# Swapping side chains on a minibinder for a Roseburia ubiquitin-like domain

A lone tyrosine sat at the end of a helix in the binding site, beside an exposed strand and a hydrophobic patch ringed by acidic residues. The target was a ubiquitin-like domain-containing protein from Roseburia, and the binder had 94 residues. All structures here were modelled, so every effect on binding is a prediction and not a measurement.

Target sequence: MEEKVVVEFINDMKQTHVDLEIPLEITANDLVLALNEAYGLGMDTDNIFSCYLVAENPIAFLRGNKTLKEFGIRNGSYIIYRRA

Starting binder: DKFLDEFRKALKKAAEKLSRFIKKNGGKLKRRVIVFKKFPDPESREELKKLLEILEKFKEKLEKEFPNIKIYFIIIFDENGGFYIVPLFTEKEQ

Here is the predicted structure of the unmutated complex.
Amino acid sequence: MEEKVVVEFINDMKQTHVDLEIPLEITANDLVLALNEAYGLGMDTDNIFSCYLVAENPIAFLRGNKTLKEFGIRNGSYIIYRRA
Amino acid sequence: DKFLDEFRKALKKAAEKLSRFIKKNGGKLKRRVIVFKKFPDPESREELKKLLEILEKFKEKLEKEFPNIKIYFIIIFDENGGFYIVPLFTEKEQ
């Protein structure tokens, strides 16, 4: 059974935000790829393991092959893009 | 409804392009995200249910065609109404 949550994606560089419905079974790398493509964030996804997003509720750096469920992402989490 | 018919057609076109892309690349998807056009919010709960059904059938079709691939959708809600659908492809282990 597919588990989905609603989170807020914050682009801290543009000070914008939107709600997302995301599946918890995808990995952090998957989320990075999707948001980078959807919003043209300019990340170098050919080097995906160096790309990340910041999570709050809980606090985490979202990168790599762990699932969003394993990071503890849940309804009301924040996913934040900040330039390194 | 006319909205659902247009949505179904747009998704089917995207699915066919995506299926060809996956076949050509043998499941290797460096570009694993295709952003669909913005769609208006469904006008009713029934339209929403049918929209979700269409998405599930699209996922099932592609996963049957590519059994080592799992497909997820990220739905982006626009602050001013409407939504985008972002399909995401992942490779299953083994």
């Amino acid at each position: 059974m597919e588990e989905k949550v609603v989170v807020e994606f914050i682009n801290d560089m543009k000070q914008t935000h939107v709600d997302l419905e995301i599946p918890l079974e995808i990995t952090a790398n998957d989320l990075v790829l999707a948001l980078n493509e959807a919003y043209g964030l300019g990340m170098d996804t050919d080097n995906i393991f160096s790309c990340y997003l910041v999570a709050e509720n809980p606090i985490a750096f979202l990168r790599g092959n762990k699932t969003l469920k394993e990071f503890g992402i849940r309804n009301g989490s924040y996913i934040i893009y900040r330039r390194a | 409804d006319k909205f659902l018919d247009e949505f179904r057609k747009a998704l089917k076109k995207a699915a066919e392009k995506l299926s060809r892309f996956i076949k050509k690349n043998g499941g290797k998807l460096k570009r694993r995200v295709i952003v669909f056009k913005k769609f208006p919010d469904p006008e009713s709960r029934e339209e929403l249910k049918k929209l979700l059904e269409i998405l599930e059938k699209f996922k099932e079709k592609l996963e049957k065609e590519f059994p080592n691939i799992k497909i997820y959708f990220i739905i982006i809600f626009d602050e001013n109404g409407g939504f985008y659908i972002v399909p995401l492809f992942t490779e299953k282990e083994q």

At the start, the binder's second strand paired with the target's, making backbone hydrogen bonds from Ile75 to target Glu21 and from Phe77 to target Asp19. Binder Ile76 lay against the tyrosine, target Tyr39, while the first and third strands covered the target's helix. Each mutant was built on the current lead, the best design up to then, and compared with it.

## T90K

Predicted binding improved with T90K, in the binder's third strand. Threonine had only grazed target Asp30, whereas lysine lay along it and formed a salt bridge. A longer, positive side chain probably suited this acidic spot on the helix. Binder Phe77 also gained contact with target Leu20, and the swap was kept.

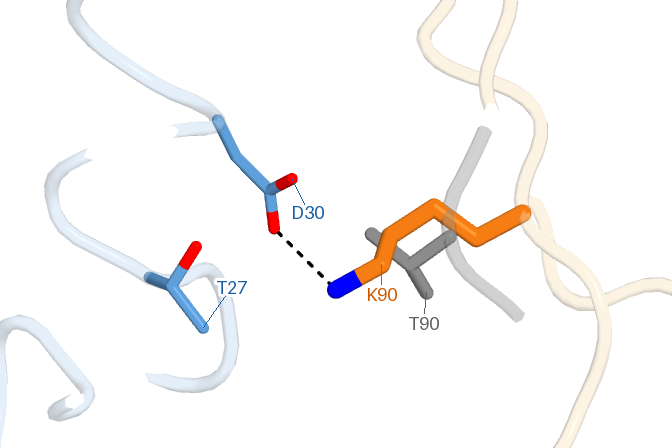
T90K near target Thr27 and Asp30, with the old side chain gray, the new one orange and target residues blue. In every panel, a dashed line is a polar contact in that particular model; the discussion ignores those that don't recur across predictions.

## D78E and E79P

Together, D78E and E79P gave a predicted gain, and both were carried forward. At the end of the binder's second strand, Asp78 had made no lasting contact, but the longer glutamate just reached target Val18 and Tyr39. In the following loop, proline still brushed target His17 and Val18, though no longer Thr16. Binder Ile76 also picked up target Val18. Extra reach and a stiffer loop may both have helped, but this mutant could not separate them.

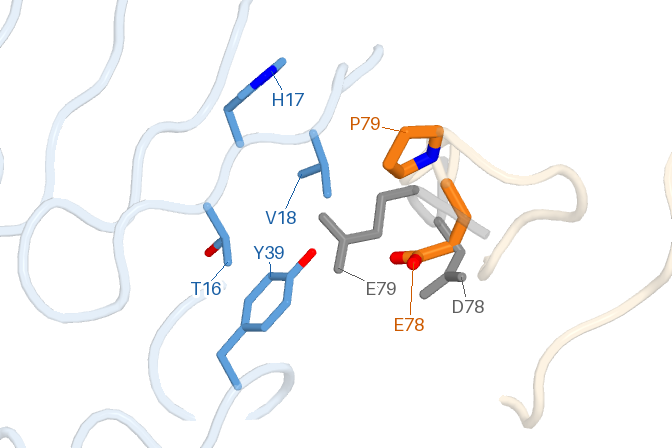
D78E and E79P beside target Thr16, His17, Val18 and Tyr39.

## L52K

The modelled interaction got stronger with L52K, in the binder's second helix. Leucine had not engaged the target, while lysine formed a salt bridge with target Glu21. As with Lys90, the likely benefit was a positive charge within reach of an exposed acid. This became the current lead.

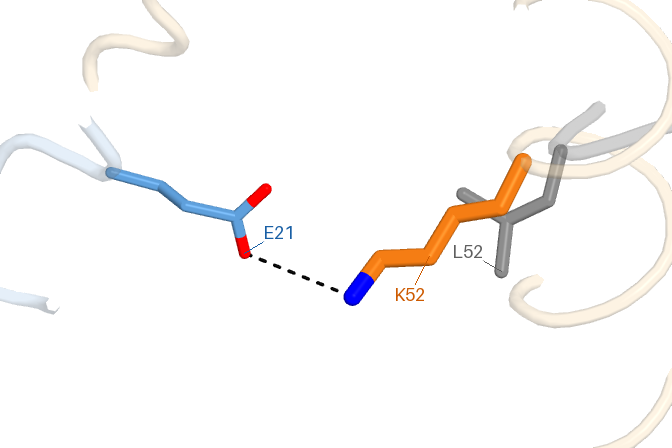
L52K and target Glu21.

## I74V and F77G

The mutant with I74V and F77G, both in the second strand, was predicted to bind worse and was dropped. Valine still touched target Ile22. Glycine kept the backbone hydrogen bond to target Asp19 but lost phenylalanine's packing against that residue. Binder Val86 gained contact with target Ala34, yet the smaller side chains presumably covered less surface, and glycine tends to destabilize strands.

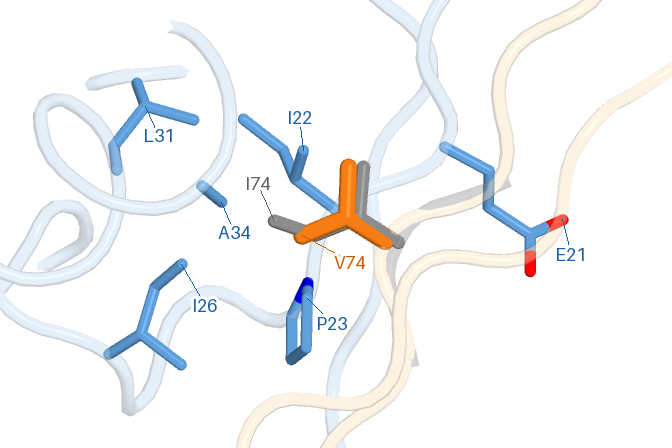
I74V among target Ile22, Ile26, Leu31 and Ala34.

## V33R, V35F, I76L and L88N

Combining V33R, V35F, I76L and L88N caused a large predicted loss, and the mutant was discarded. The model could not place it reliably on the target, so its contacts were unknown. In the current lead, first-strand Val33 and loop residue Val35 had covered the target helix from Leu33 to Ala38. Ile76 had met target Val18, Leu20 and Tyr39, and Leu88 had met target Ile26 and Asp30. Changing charge, size and shape across so much of the hydrophobic face was probably too disruptive, though no single swap could be blamed.

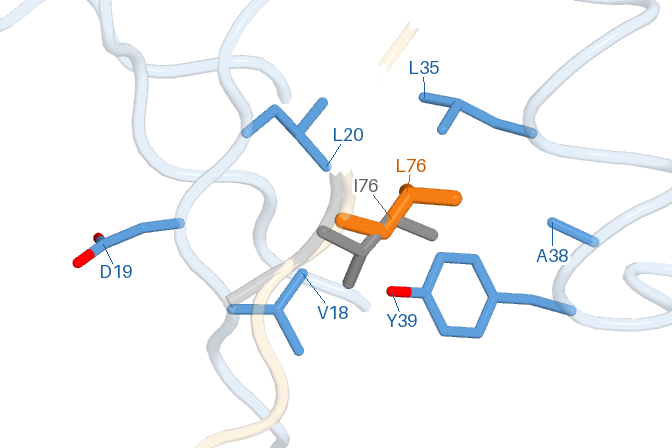
I76L facing target Val18, Leu20, Leu35, Ala38 and Tyr39.

## V33I

V33I, in the first strand, improved predicted binding and was retained. Isoleucine touched target Leu33, Ala34 and Glu37, just as valine had. Its extra carbon may have filled that space better while keeping the branched shape that strands favor. Elsewhere, binder Glu56 gained a salt bridge with target Lys4.

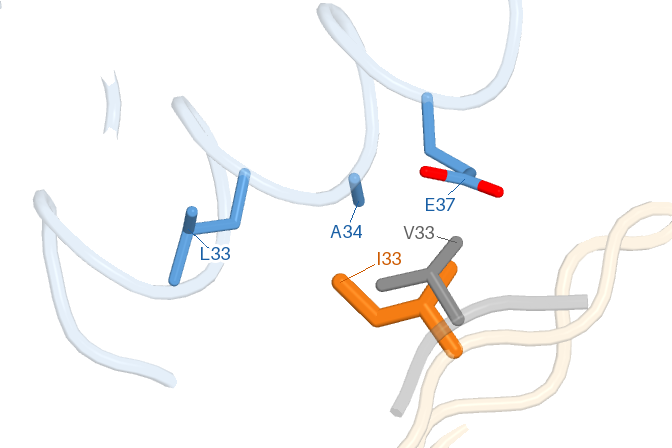
V33I against target Leu33, Ala34 and Glu37.

## K38R

Predicted binding fell sharply with K38R, in a binder loop, so lysine stayed. Neither side chain had a persistent contact with the target. However, binder Arg31 lost its salt bridge to target Asp30 and its contact with Leu33, and binder Ile33 came away from target Ala34. The contacts did not show why such a conservative swap had these effects.

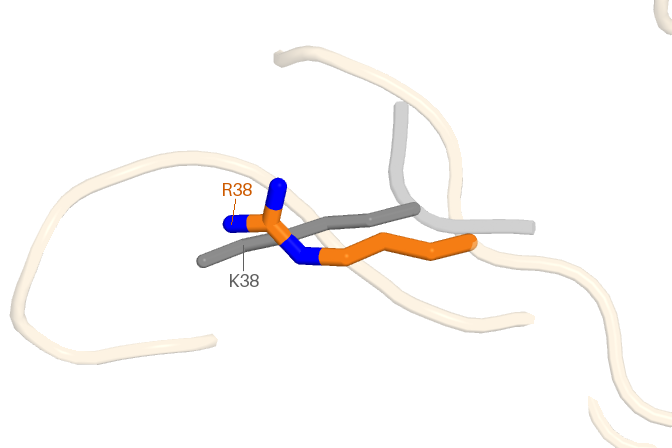
K38R, with no target residue close enough to draw.

## E56R, K59F, I74F and F77M

The modelled interaction became much weaker with E56R, K59F, I74F and F77M, and none was kept. In the second helix, Arg56 lost the bridge to target Lys4, along with an unfavorable approach to target Glu2, and Phe59 lost the bridge to Glu2. Met77 preserved the contacts with target Asp19. Phe74 still met target Ile22 and Ile26 and added Pro23, Leu31 and Ala34. That wider contact did not rescue the mutant: the lost bridges may have outweighed it, or the ring may have crowded the interface.

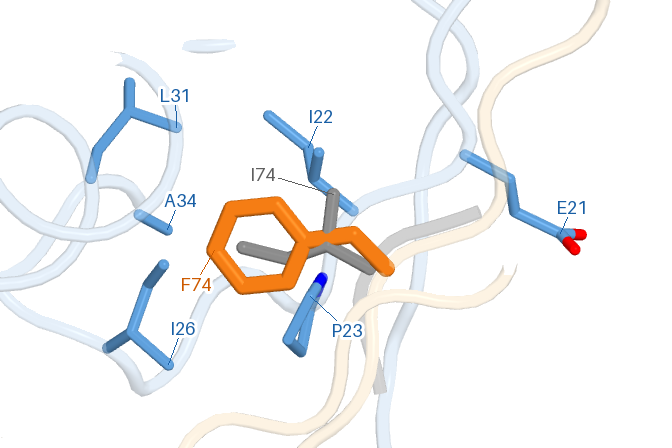
I74F among target Ile22, Pro23, Ile26, Leu31 and Ala34.

## E46K

E46K, in the second helix, reduced predicted binding and was set aside. Neither residue engaged the target. Binder Tyr72 gained a hydrogen bond to target Glu25, but binder Arg31, Lys59 and Glu78 lost their links to target Leu33, Glu2 and Tyr39, respectively. The cause was unclear, but added positive charge was evidently not enough by itself.

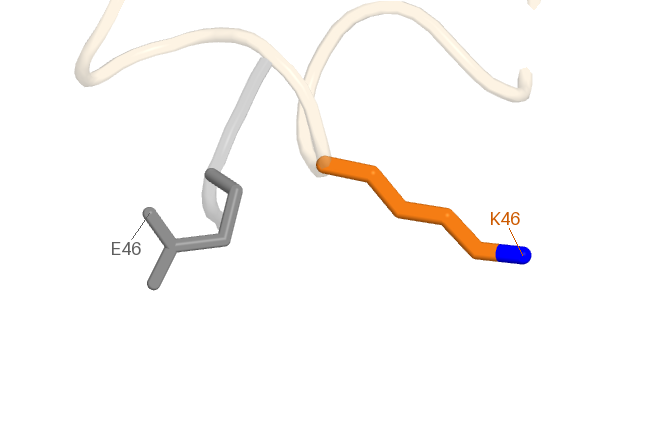
E46K with the old binder laid onto the new pose and no target residue close enough to draw.

## I75T

A large predicted loss followed I75T, in the second strand, and isoleucine stayed. Threonine kept the backbone hydrogen bond to target Glu21 but no longer rested against that residue, although binder Phe77 now did. The salt bridges from binder Lys52 and Glu56 vanished, as did the hydrogen bond from Glu78 to target Tyr39. Both side chains branch near the backbone, so isoleucine's larger nonpolar surface was probably what mattered.

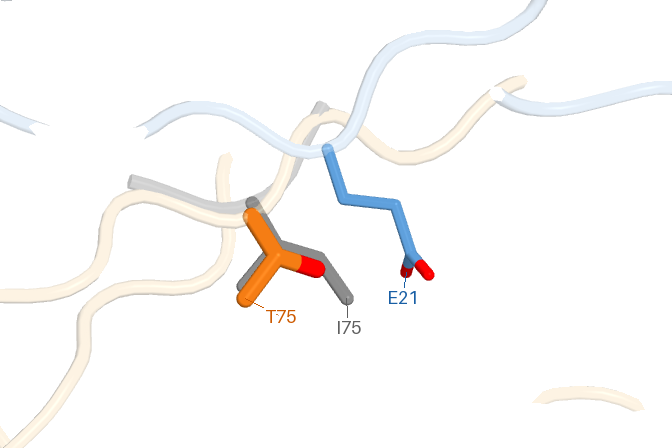
I75T beside target Glu21.

## K24E

Predicted binding was essentially unchanged by K24E, in the first helix. The position made no sustained target contact with either charge, consistent with a site away from the interface. The current lead kept its lysine.

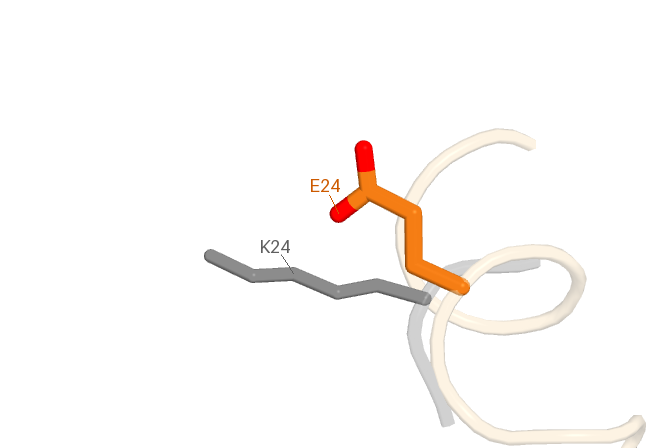
K24E, with no target residue near enough to show.

## F36M, Y84F, L88I and Q94N

The mutant carrying F36M, Y84F, L88I and Q94N was predicted to bind better and became the current lead. Loop positions 36 and 94 stayed clear of the target. In the third strand, Phe84 settled against target Ala38 and Tyr39, which tyrosine had not engaged, perhaps because the ring was easier to bury without a hydroxyl. Ile88 kept target Ile26 and exchanged Asp30 for Ala34, a more nonpolar partner. These strand swaps were plausible contributors, but neither was tested alone.

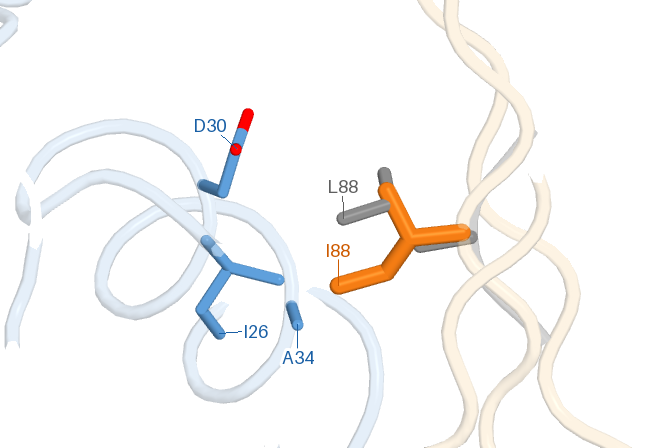
L88I near target Ile26, Asp30 and Ala34.

## G82K and E91K

G82K and E91K, both in the third strand, produced a predicted gain and were kept. Neither position held a target contact before or after. Target Val18 gained contact with binder Glu78 and lost it with Pro79. Long-range attraction to the acidic target might have helped, but E46K had shown that this was no general rule, and the contacts left the gain largely unexplained.

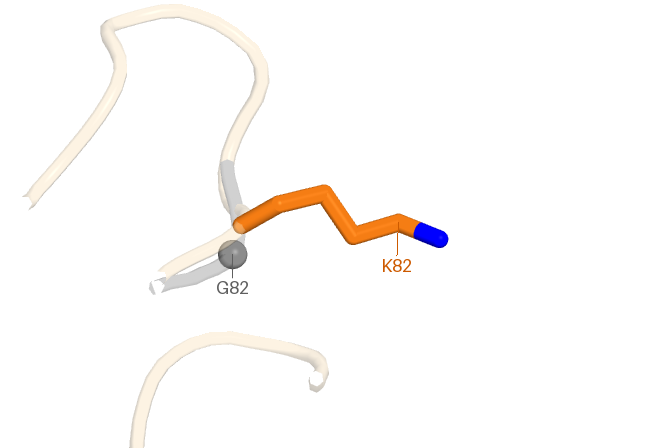
G82K, with no target residue within drawing range.

## P79E

Restoring the loop's glutamate with P79E greatly reduced predicted binding, so proline remained. Proline had lightly touched target His17 and Val18, whereas glutamate held no contact and the binder shifted. Binder Arg31 lost target Asp30 and Leu33, and Glu78 lost its hydrogen bond to target Tyr39. This single swap suggested that proline helped hold the end of the pairing strand in place, or spared it a second adjacent negative charge.

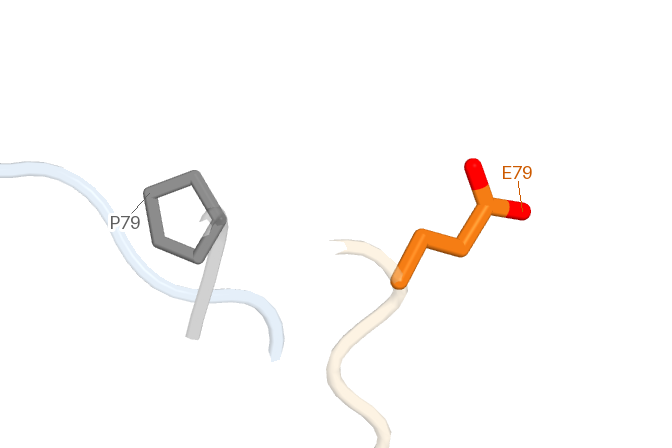
P79E with the old binder laid onto the new pose and no target residue close enough to draw.

## F77Q and F84Y

With F77Q and F84Y, the modelled interaction got far weaker, and the pair was rejected. Gln77 maintained the backbone hydrogen bond to target Asp19, but Tyr84 gave up the packing against target Ala38 and Tyr39. Binder Ile74 also lost target Ile26, and Glu78 lost its bond to Tyr39. This fitted a preference for phenylalanine at 84, although the glutamine could have shared the blame.

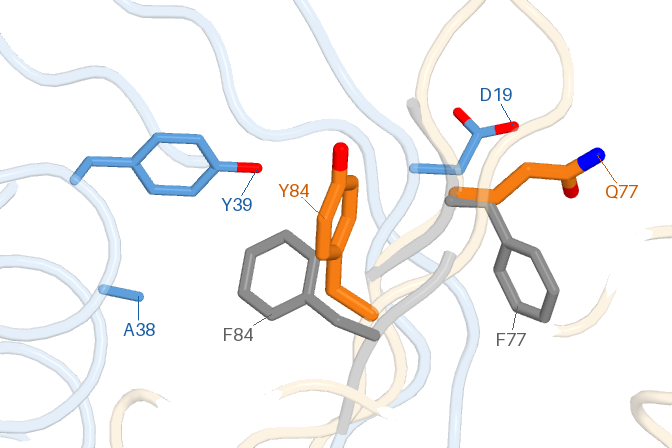
F77Q and F84Y with target Asp19, Ala38 and Tyr39.

## K70A, F73E, F77L and V86A

K70A, F73E, F77L and V86A together led to a large predicted loss and were not adopted. Second-strand Ala70 and third-strand Ala86 lost light contacts with target Glu25 and with Ala34 and Ala38, respectively. Glu73 traded glancing contact with target Glu21 and Pro23 for a salt bridge to Lys4, but sat near the like-charged Glu2. Leu77 kept its backbone bond to target Asp19 and also lay against it. Binder Lys59 approached the positive target Lys4, while Arg31 and Ile33 lost helix contacts. Repulsion and thinner packing probably outweighed the new bridge.

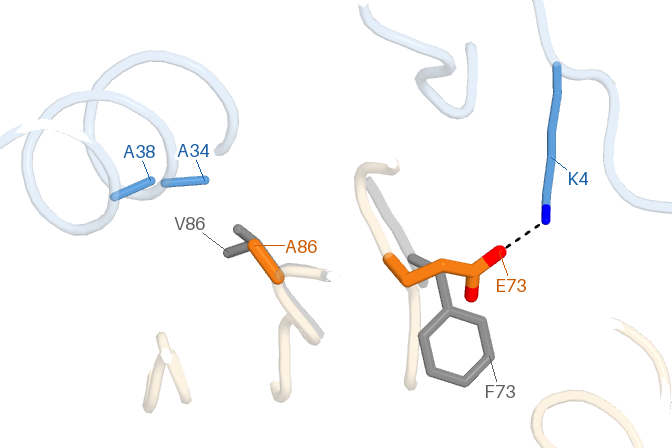
F73E and V86A with target Lys4, Ala34 and Ala38.

## What this target wants from a binder

The best design was the mutant that added G82K and E91K, and it was predicted to bind far better than the start, with a confidently modelled interface. It also carried V33I, F36M, L52K, D78E, E79P, Y84F, L88I, T90K and Q94N.

Final binder: DKFLDEFRKALKKAAEKLSRFIKKNGGKLKRRIIVMKKFPDPESREELKKLKEILEKFKEKLEKEFPNIKIYFIIIFEPNGKFFIVPIFKKKEN

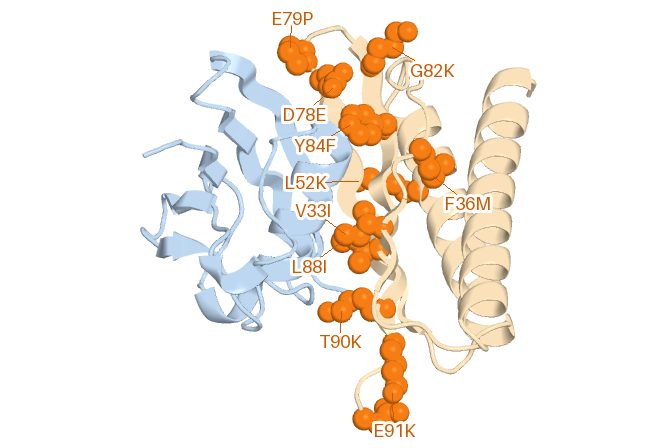
The final complex, with the target pale blue, the binder pale orange and side chains that differ from the start as orange spheres.

The predictions favored a strand paired with target Asp19 and Glu21, with isoleucine at binder position 75 and proline at 79, just past its end. Every mutant that replaced Phe77 lost ground despite keeping that backbone bond, though each carried other swaps.

They also favored branched nonpolar side chains at binder positions 33, 35, 74, 76 and 88, covering the target's strand and helix. Binder Tyr72 lay over target Pro23, Glu25 and Ile26, while Ile76, Phe84 and a hydrogen-bonding Glu78 surrounded target Tyr39.

At the rim, the models preferred charges with specific partners: binder Lys90 and Arg31 for target Asp30, Lys52 for Glu21, and Glu56 for Lys4. They argued against threonine at 75, glutamate at 79, wholesale changes to the hydrophobic face and, less certainly, tyrosine at 84. Positions away from the target were not automatically safe either, as the predicted losses from K38R and E46K showed.